User: Here are a target, a Trm112p-like protein from Thermoproteota, and a nanobody designed against it.

Target: MYMTLDVLACPYCKDEGFPLKLYVIEKKKVKRKRPPKEKPYCELYCGYLGKYLKDVRDPPCEQCLDEEVVTGVLVCPKCGRWFPIIDGIPHMLPDELRNKEEDLKFLRKYKDLLPEEVLSGKPWGIK

Starting nanobody: DVQLQASGGGSVQAGGSLRLSCVASQNTSFYSVTGWYRQVPGSQRERVALISNGNPDYAGSVEGRFTISRDNAKNSIYLQMNNLKPEDSAVYYCRAVSSGDYWGQGTQVTVSS

A model of the two together, with the target as the first chain:
Amino acid sequence: MYMTLDVLACPYCKDEGFPLKLYVIEKKKVKRKRPPKEKPYCELYCGYLGKYLKDVRDPPCEQCLDEEVVTGVLVCPKCGRWFPIIDGIPHMLPDELRNKEEDLKFLRKYKDLLPEEVLSGKPWGIK
Amino acid sequence: DVQLQASGGGSVQAGGSLRLSCVASQNTSFYSVTGWYRQVPGSQRERVALISNGNPDYAGSVEGRFTISRDNAKNSIYLQMNNLKPEDSAVYYCRAVSSGDYWGQGTQVTVSS
């Protein structure tokens, strides 16, 4: 998930919807094979630190590879749309393909762990 | 098992500042969410601030006045509280979520007019 933030953008805002903000609710330790290249493995953005690579001297790519986000939320910095991460998969759906009832259920389940911009966010919130 | 020790509360006049600290007994780098909550007697505990993956978020009543930060090298989270108001008076609790959901013992903040 962290490395995906280097290439993942809001489906509506495109380039202006990059990088997405990440809020992690649940994560786990994992074992991964190293990419067949030298560090850093990302080009523009370190999703693990939440910073552009130009502002990071030595990104912790080994720690990044040892973790996976299980549950979380991505937020577009331009339009404020939120997108759930469920079972490690970001659900980057357009509004017309989302299920409002399931989305509201997700927000209620994690209400005390989610930021206000998500709880009152787009396409819908519980506030 | 994680233990959280909150400190830095006290009495201050309105307009003043306080800095709360919360020290964890174990390494904080694996925490997914850390935050500060507050409670006035007879009311429900309310979220004041949280930080996840370097992204802070604040309750509207404190935005622009409070700053949450996290220092994994010191196993600590902080809440810098500026321009304090009497309605900020409460017991402040830190929280950390990882494999479990852990709470500090609380620290009292009292703001006099």
């Amino acid at each position: 998930m962290y490395m995906t933030l280097d290439v993942l953008a809001c489906p509506y805002c495109k380039d202006e919807g990059f990088p997405l903000k990440l809020y992690v609710i649940e994560k786990k330790k994992v074992k991964r094979k190293r990419p067949p290249k030298e560090k850093p493995y990302c080009e523009l953005y370190c999703g693990y630190l939440g910073k552009y690579l130009k502002d990071v001297r030595d990104p912790p790519c080994e720690q990044c590879l040892d973790e996976e986000v299980v549950t979380g939320v991505l937020v577009c910095p331009k339009c404020g749309r939120w997108f759930p991460i469920i079972d490690g998969i970001p659900h980057m759906l357009p509004d017309e393909l989302r299920n409002k009832e399931e989305d509201l259920k997700f927000l209620r389940k994690y209400k005390d762990l989610l930021p206000e911009e998500v709880l009152s966010g787009k396409p819908w919130g519980i506030k | 098992d994680v233990q959280l020790q909150a400190s830095g509360g006290g009495s201050v006049q309105a307009g003043g500042s306080l800095r709360l600290s919360c020290v964890a007994s174990q390494n904080t780098s694996f925490y997914s969410v850390t935050g500060w909550y507050r409670q006035v007697p007879g009311s429900q505990r309310e979220r004041v601030a949280l930080i996840s993956n370097g992204n802070p978020d604040y309750a509207g009543s404190v935005e622009g006045r409070f700053t949450i930060s996290r220092d994994n090298a010191k196993n600590s989270i902080y809440l810098q509280m500026n321009n304090l108001k009497p309605e900020d008076s409460a017991v402040y609790y830190c929280r950390a979520v990882s494999s479990g959901d852990y709470w500090g013992q609380g620290t009292q903040v009292t703001v006099s007019s």

How does the nanobody sit?

Reply: All structures and binding effects here come from calculation, not experiment. Numbering is sequential along each chain, not an antibody scheme.

The binder's CDR1 and CDR2 lie along the target's K21 to K29 stretch, mostly strand, and hydrogen bond to its backbone. Binder V33, L50, R95 and V97 gather around target L113, in a helix. From the framework, Y37 bonds to the backbone of target D112, and R47 forms a salt bridge with target E116. Each mutant is compared with the parent, the best design so far.

User: What does N53->L do in CDR2? The asparagine touches target L22 and bonds to the backbone of G47.

Reply: The mutant is predicted to bind more weakly. Leucine touches target L22 and V24 but cannot make that hydrogen bond, a likely cost.

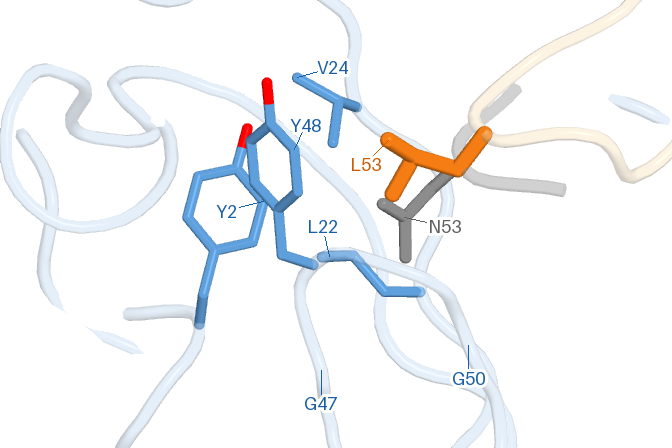
N53->L near target L22, V24 and G47, with the old side chain gray, the new one orange and the target blue. Here and below, any dashes link polar atoms that lie close in one sampled model; only those that persist from model to model count as bonds in the text.

User: Also in CDR2, D57 meets target P115 and E116, bonds to the E116 backbone and sits near the like-charged E117. What about D57->S?

Reply: Predicted binding is about unchanged, so the parent stays. Serine keeps only the target P115 contact. Relief from charge repulsion may offset the lost bond.

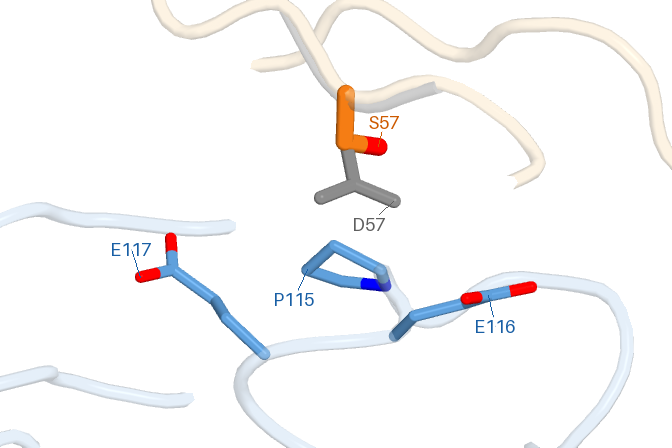
D57->S beside target P115, E116 and E117.

User: And V33->Y with L50->I? V33 in CDR1 touches target L113, while L50 in CDR2 touches L113 and L114.

Reply: Predicted affinity falls sharply. Y33 still reaches target L113, but I50 trades both leucines for P115. Packing here may depend on exact shape, though neither change is isolated.

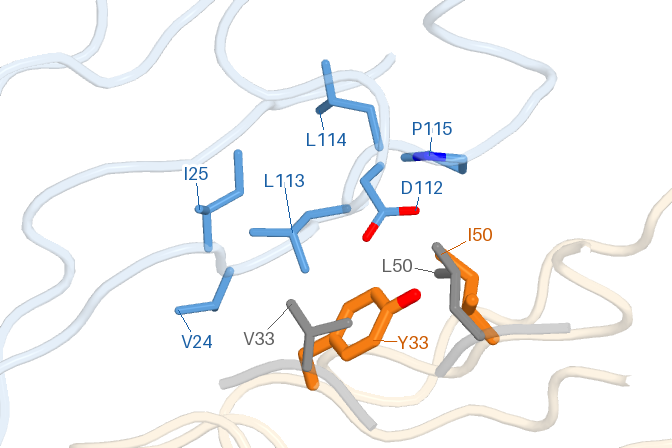
V33->Y and L50->I around target L113, L114 and P115.

User: What about Y31->K with D57->K? Y31 in CDR1 only grazes target K27, and D57 lies against P115 and E116.

Reply: This mutant is much less likely to bind, by the model. It has no reliable placement, so contacts cannot explain why. Nearby acidic residues on the target do not guarantee that a lysine helps.

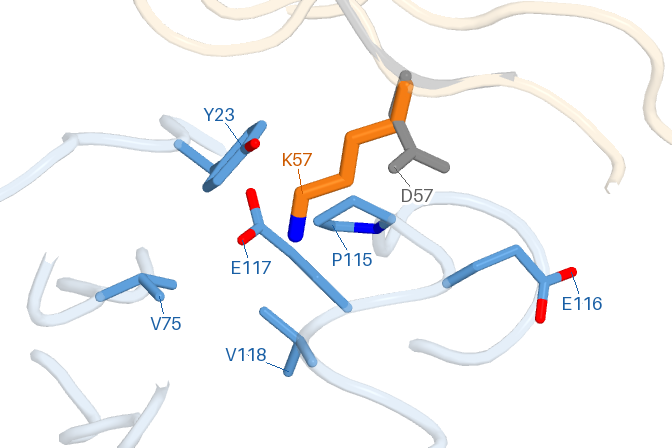
D57->K, overlaid on the parent's pose, near target P115, E116 and E117.

User: S32 in CDR1 touches target V24, I25 and K27 and bonds to the I25 backbone. P56 in CDR2 skims Y23. How do S32->Q and P56->E fare?

Reply: The calculation disfavors the pair. Q32 loses target I25, and E56 still only skims Y23. Glutamine may be too long to sit against the strand, but losing the rigid proline could also matter.

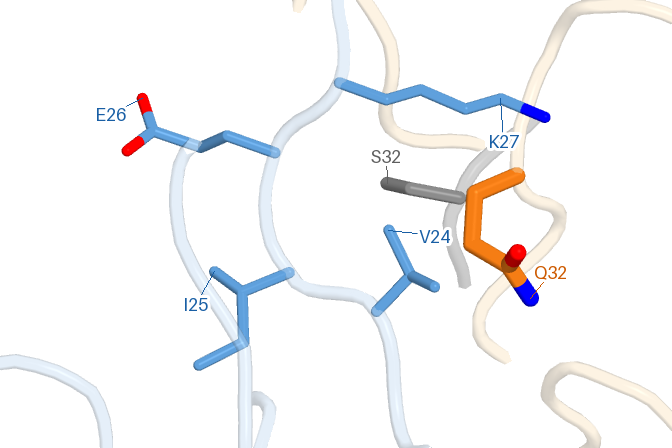
S32->Q beside target V24, I25 and K27.

User: What if N53->F replaces the asparagine that bonds to target G47?

Reply: Predicted binding is greatly reduced, and the model finds no dependable pose. Together with the leucine result, this suggests the site prefers a polar side chain.

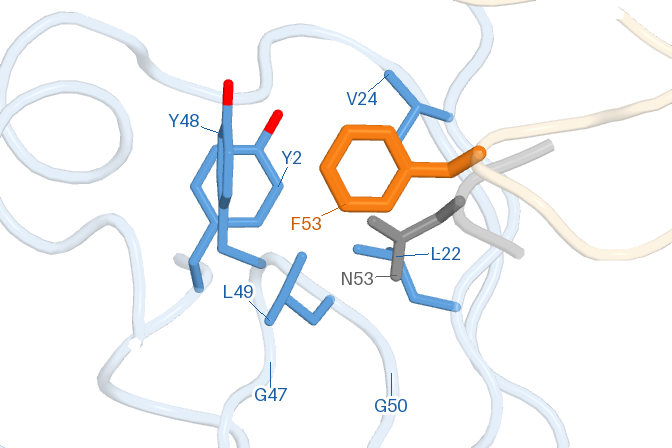
N53->F near target L22, V24 and G47.

User: Consider S52->L with R95->K. S52 in CDR2 touches target Y23 and bonds to the V24 backbone, while R95 in CDR3 rests on L113.

Reply: The pair is strongly disfavored by the calculation. Leucine cannot form serine's bond, and lysine lacks arginine's flat end, but with the pose uncertain, either explanation is a guess.

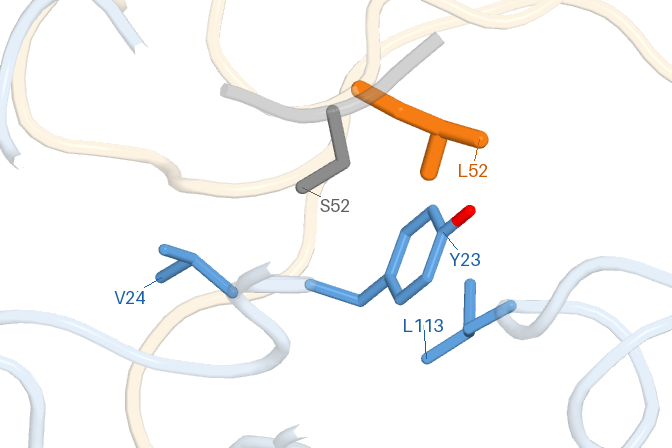
S52->L near target Y23, V24 and L113.

User: And N55->K with P56->L? N55 in CDR2 touches target K21 and Y23 and bonds to the L22 backbone. P56 just brushes Y23.

Reply: The mutant is predicted to bind far more weakly, with no trustworthy pose. Lysine might repel target K21, or removing proline might loosen the loop.

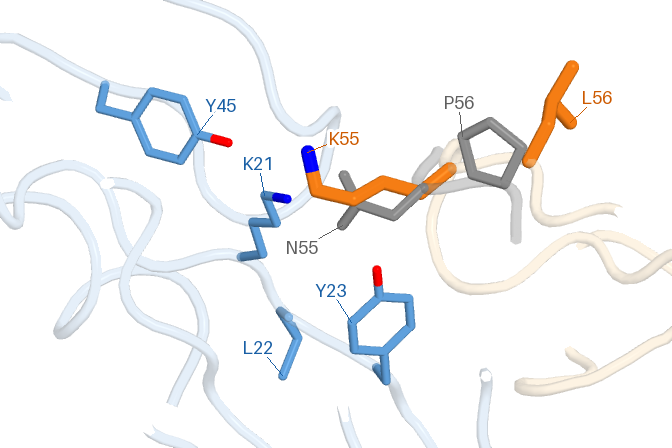
N55->K and P56->L near target K21, L22 and Y23.

User: Y31 has only a glancing contact with target K27. What does Y31->F do?

Reply: Predicted affinity rises, and this mutant becomes the parent. Phenylalanine, lacking only the hydroxyl, grazes target K27 just as lightly, so the contacts do not explain the gain.

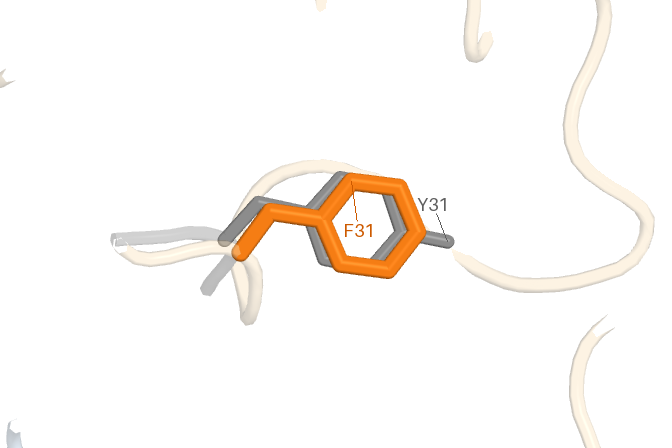
Y31->F, with no target residue near enough to draw.

User: How about D57->R, at the aspartate beside target P115, E116 and E117?

Reply: Predicted binding drops steeply. The pose shifts, arginine touches only target P115, and binder Y37 loses its bond to target D112. The long side chain may fit poorly, and it gains no salt bridge.

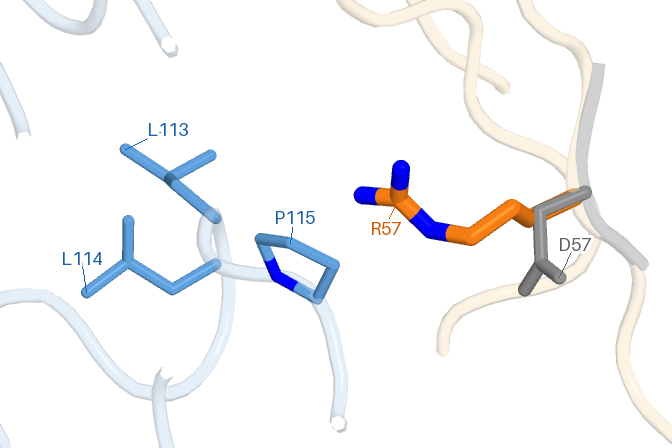
D57->R near target L113, L114 and P115, with the parent overlaid on the new pose.

User: What about S32->A, where serine bonds to the backbone of target I25?

Reply: The calculation favors it, making it the new parent. Alanine gives up that bond but still touches target V24 and K27, and binder V33 gains a backbone-to-backbone bond with target V24. A smaller side chain may let the two backbones pair more closely.

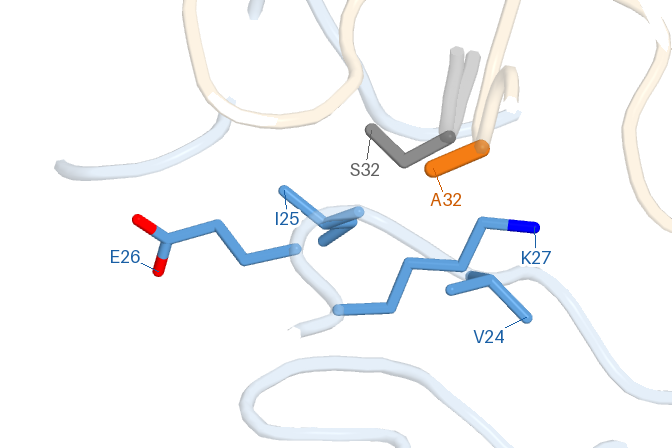
S32->A against target V24, I25 and K27.

User: S98 in CDR3 has no lasting contact with the target. What does S98->N do?

Reply: Predicted affinity hardly moves, and the change is not kept. Asparagine bonds to the backbone of target K27, but binder F31 and V33 lose backbone bonds to the same strand, perhaps an even trade.

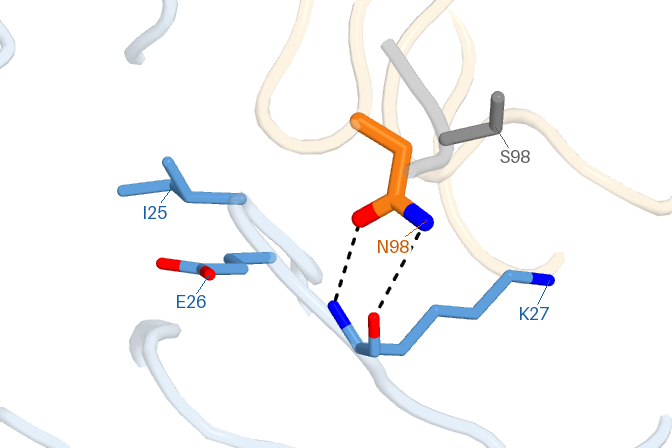
S98->N near target E26 and K27.

User: And D57->I, again replacing the bond to the target's E116 backbone?

Reply: The mutant is far less likely to bind, by the model. Isoleucine touches only target P115. Serine loses the same bond without a predicted cost, so bulk or greasiness is the likelier problem.

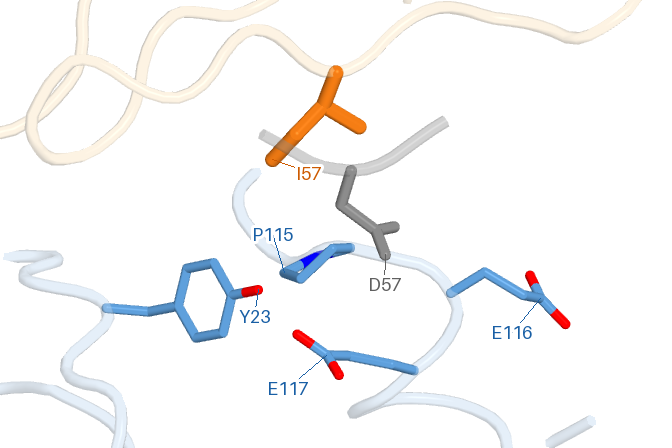
D57->I near target Y23, P115 and E116.

User: How does S52->M fare, at the serine that bonds to target V24?

Reply: Predicted binding is reduced. Methionine reaches target Y23, L114 and P115, but serine's bond goes, as does the backbone bond from binder V33 to target V24. The extra packing apparently does not repay those losses.

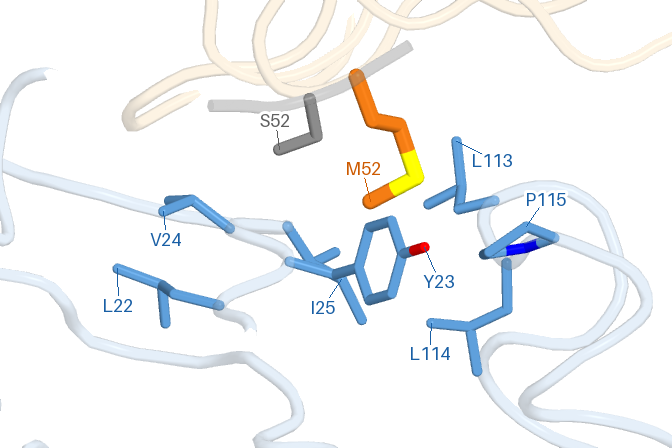
S52->M among target Y23, V24, L114 and P115.

User: What of D57->Y with V97->R? D57 adjoins target P115 and E116, and V97 in CDR3 touches L113.

Reply: Predicted affinity falls a long way, and the pose is unresolved. Another large residue at 57 and a charge beside the target's hydrophobic L113 are both plausible causes.

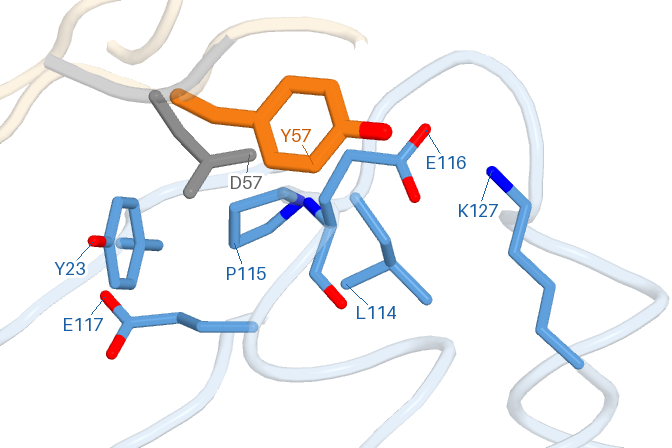
D57->Y, overlaid on the parent's pose, near target P115, E116 and E117.

User: And V97->Y with S98->N? V97 leans on target L113, while S98 makes no regular contact.

Reply: This mutant is predicted to bind more tightly, and both changes enter the parent. Y97 spans target I25 and L113, and N98 bonds to the K27 backbone. Since S98->N alone makes little difference, the ring joining these hydrophobic residues probably drives the gain, perhaps with help from N98.

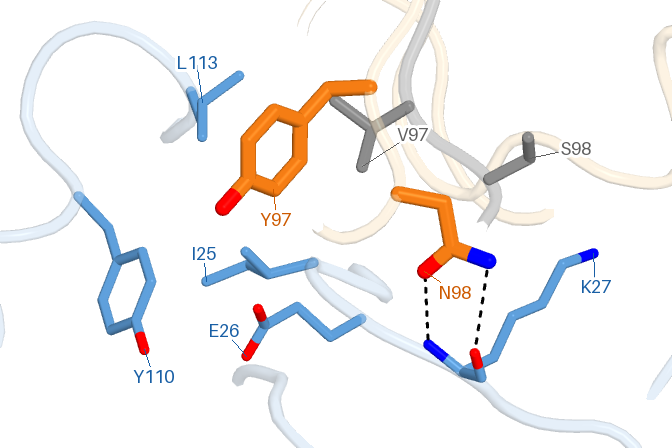
V97->Y and S98->N near target I25, K27 and L113.

User: In this parent, F30 in CDR1 only brushes target K27. What does F30->I do?

Reply: It leaves predicted binding essentially unchanged, so the parent stands. Isoleucine meets target K27 just as lightly, suggesting that the ring contributes little here.

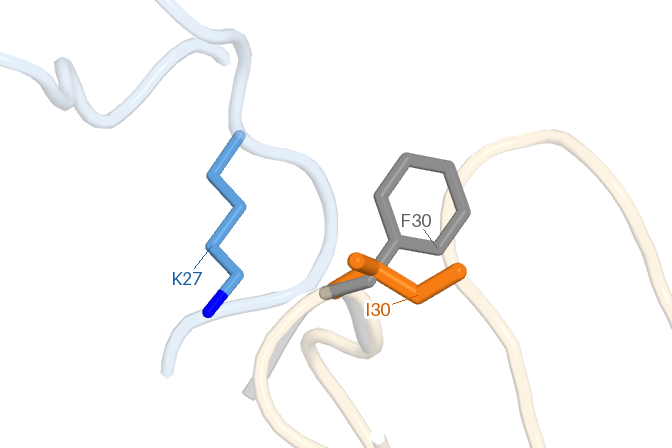
F30->I beside target K27.

User: What about F30->E with S52->Y? F30 grazes target K27, while S52 touches Y23 and bonds to the V24 backbone.

Reply: Predicted binding is improved, and both changes are kept. Y52 contacts target Y23, I25, L113 and P115 and bonds to the L113 backbone. Unlike leucine or methionine, tyrosine can pack while donating a hydrogen bond, which may explain the difference. E30 only skims target K27 and K29, though its charge suits them. Binder N53 also leaves target G47 to bond with Y2 and K27. Neither change is tested alone, so the credit cannot be divided.

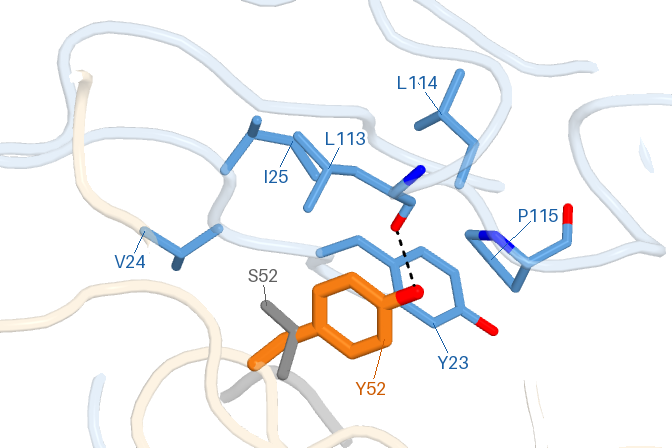
S52->Y among target Y23, I25, L113 and P115.

User: Which design is best overall?

Reply: That last mutant, carrying F30->E, Y31->F, S32->A, S52->Y, V97->Y and S98->N. It is predicted to bind far more tightly than the start, with a confidently modelled interface.

Final nanobody: DVQLQASGGGSVQAGGSLRLSCVASQNTSEFAVTGWYRQVPGSQRERVALIYNGNPDYAGSVEGRFTISRDNAKNSIYLQMNNLKPEDSAVYYCRAYNSGDYWGQGTQVTVSS

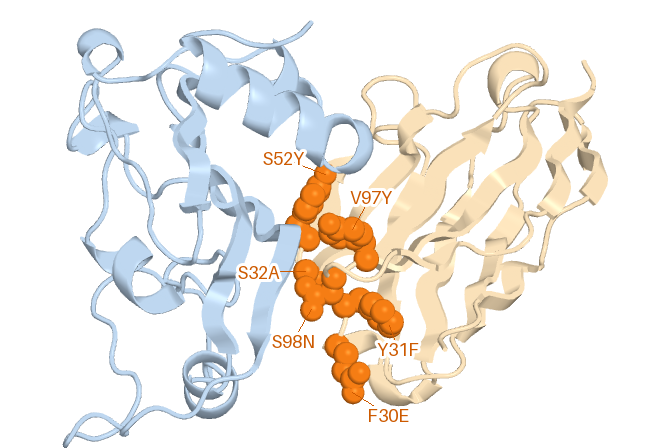
The final complex, with the target pale blue, the binder pale orange and the changed side chains as orange spheres.

User: What does this target want from a binder?

Reply: The predictions favor covering the hydrophobic surface formed by target Y23, I25, L113 and P115. Tyrosines at binder 52 and 97 bridge strand and helix while also making hydrogen bonds, and binder V33, L50 and R95 surround target L113. Along the strand, the model prefers a small alanine at binder 32 and a polar asparagine at 53, with binder S29 and N98 bonding to target K27. Framework Y37 and R47 keep their links to target D112 and E116. At the edge, F31 is favored for unclear reasons, and position 30 appears tolerant.

The calculations argue against hydrophobic replacements at binder 53, flexible greasy side chains at 52, and large residues at 57, where aspartate or serine suffices. Every mutant that adds a lysine or arginine is also disfavored, although most of those carry a second change.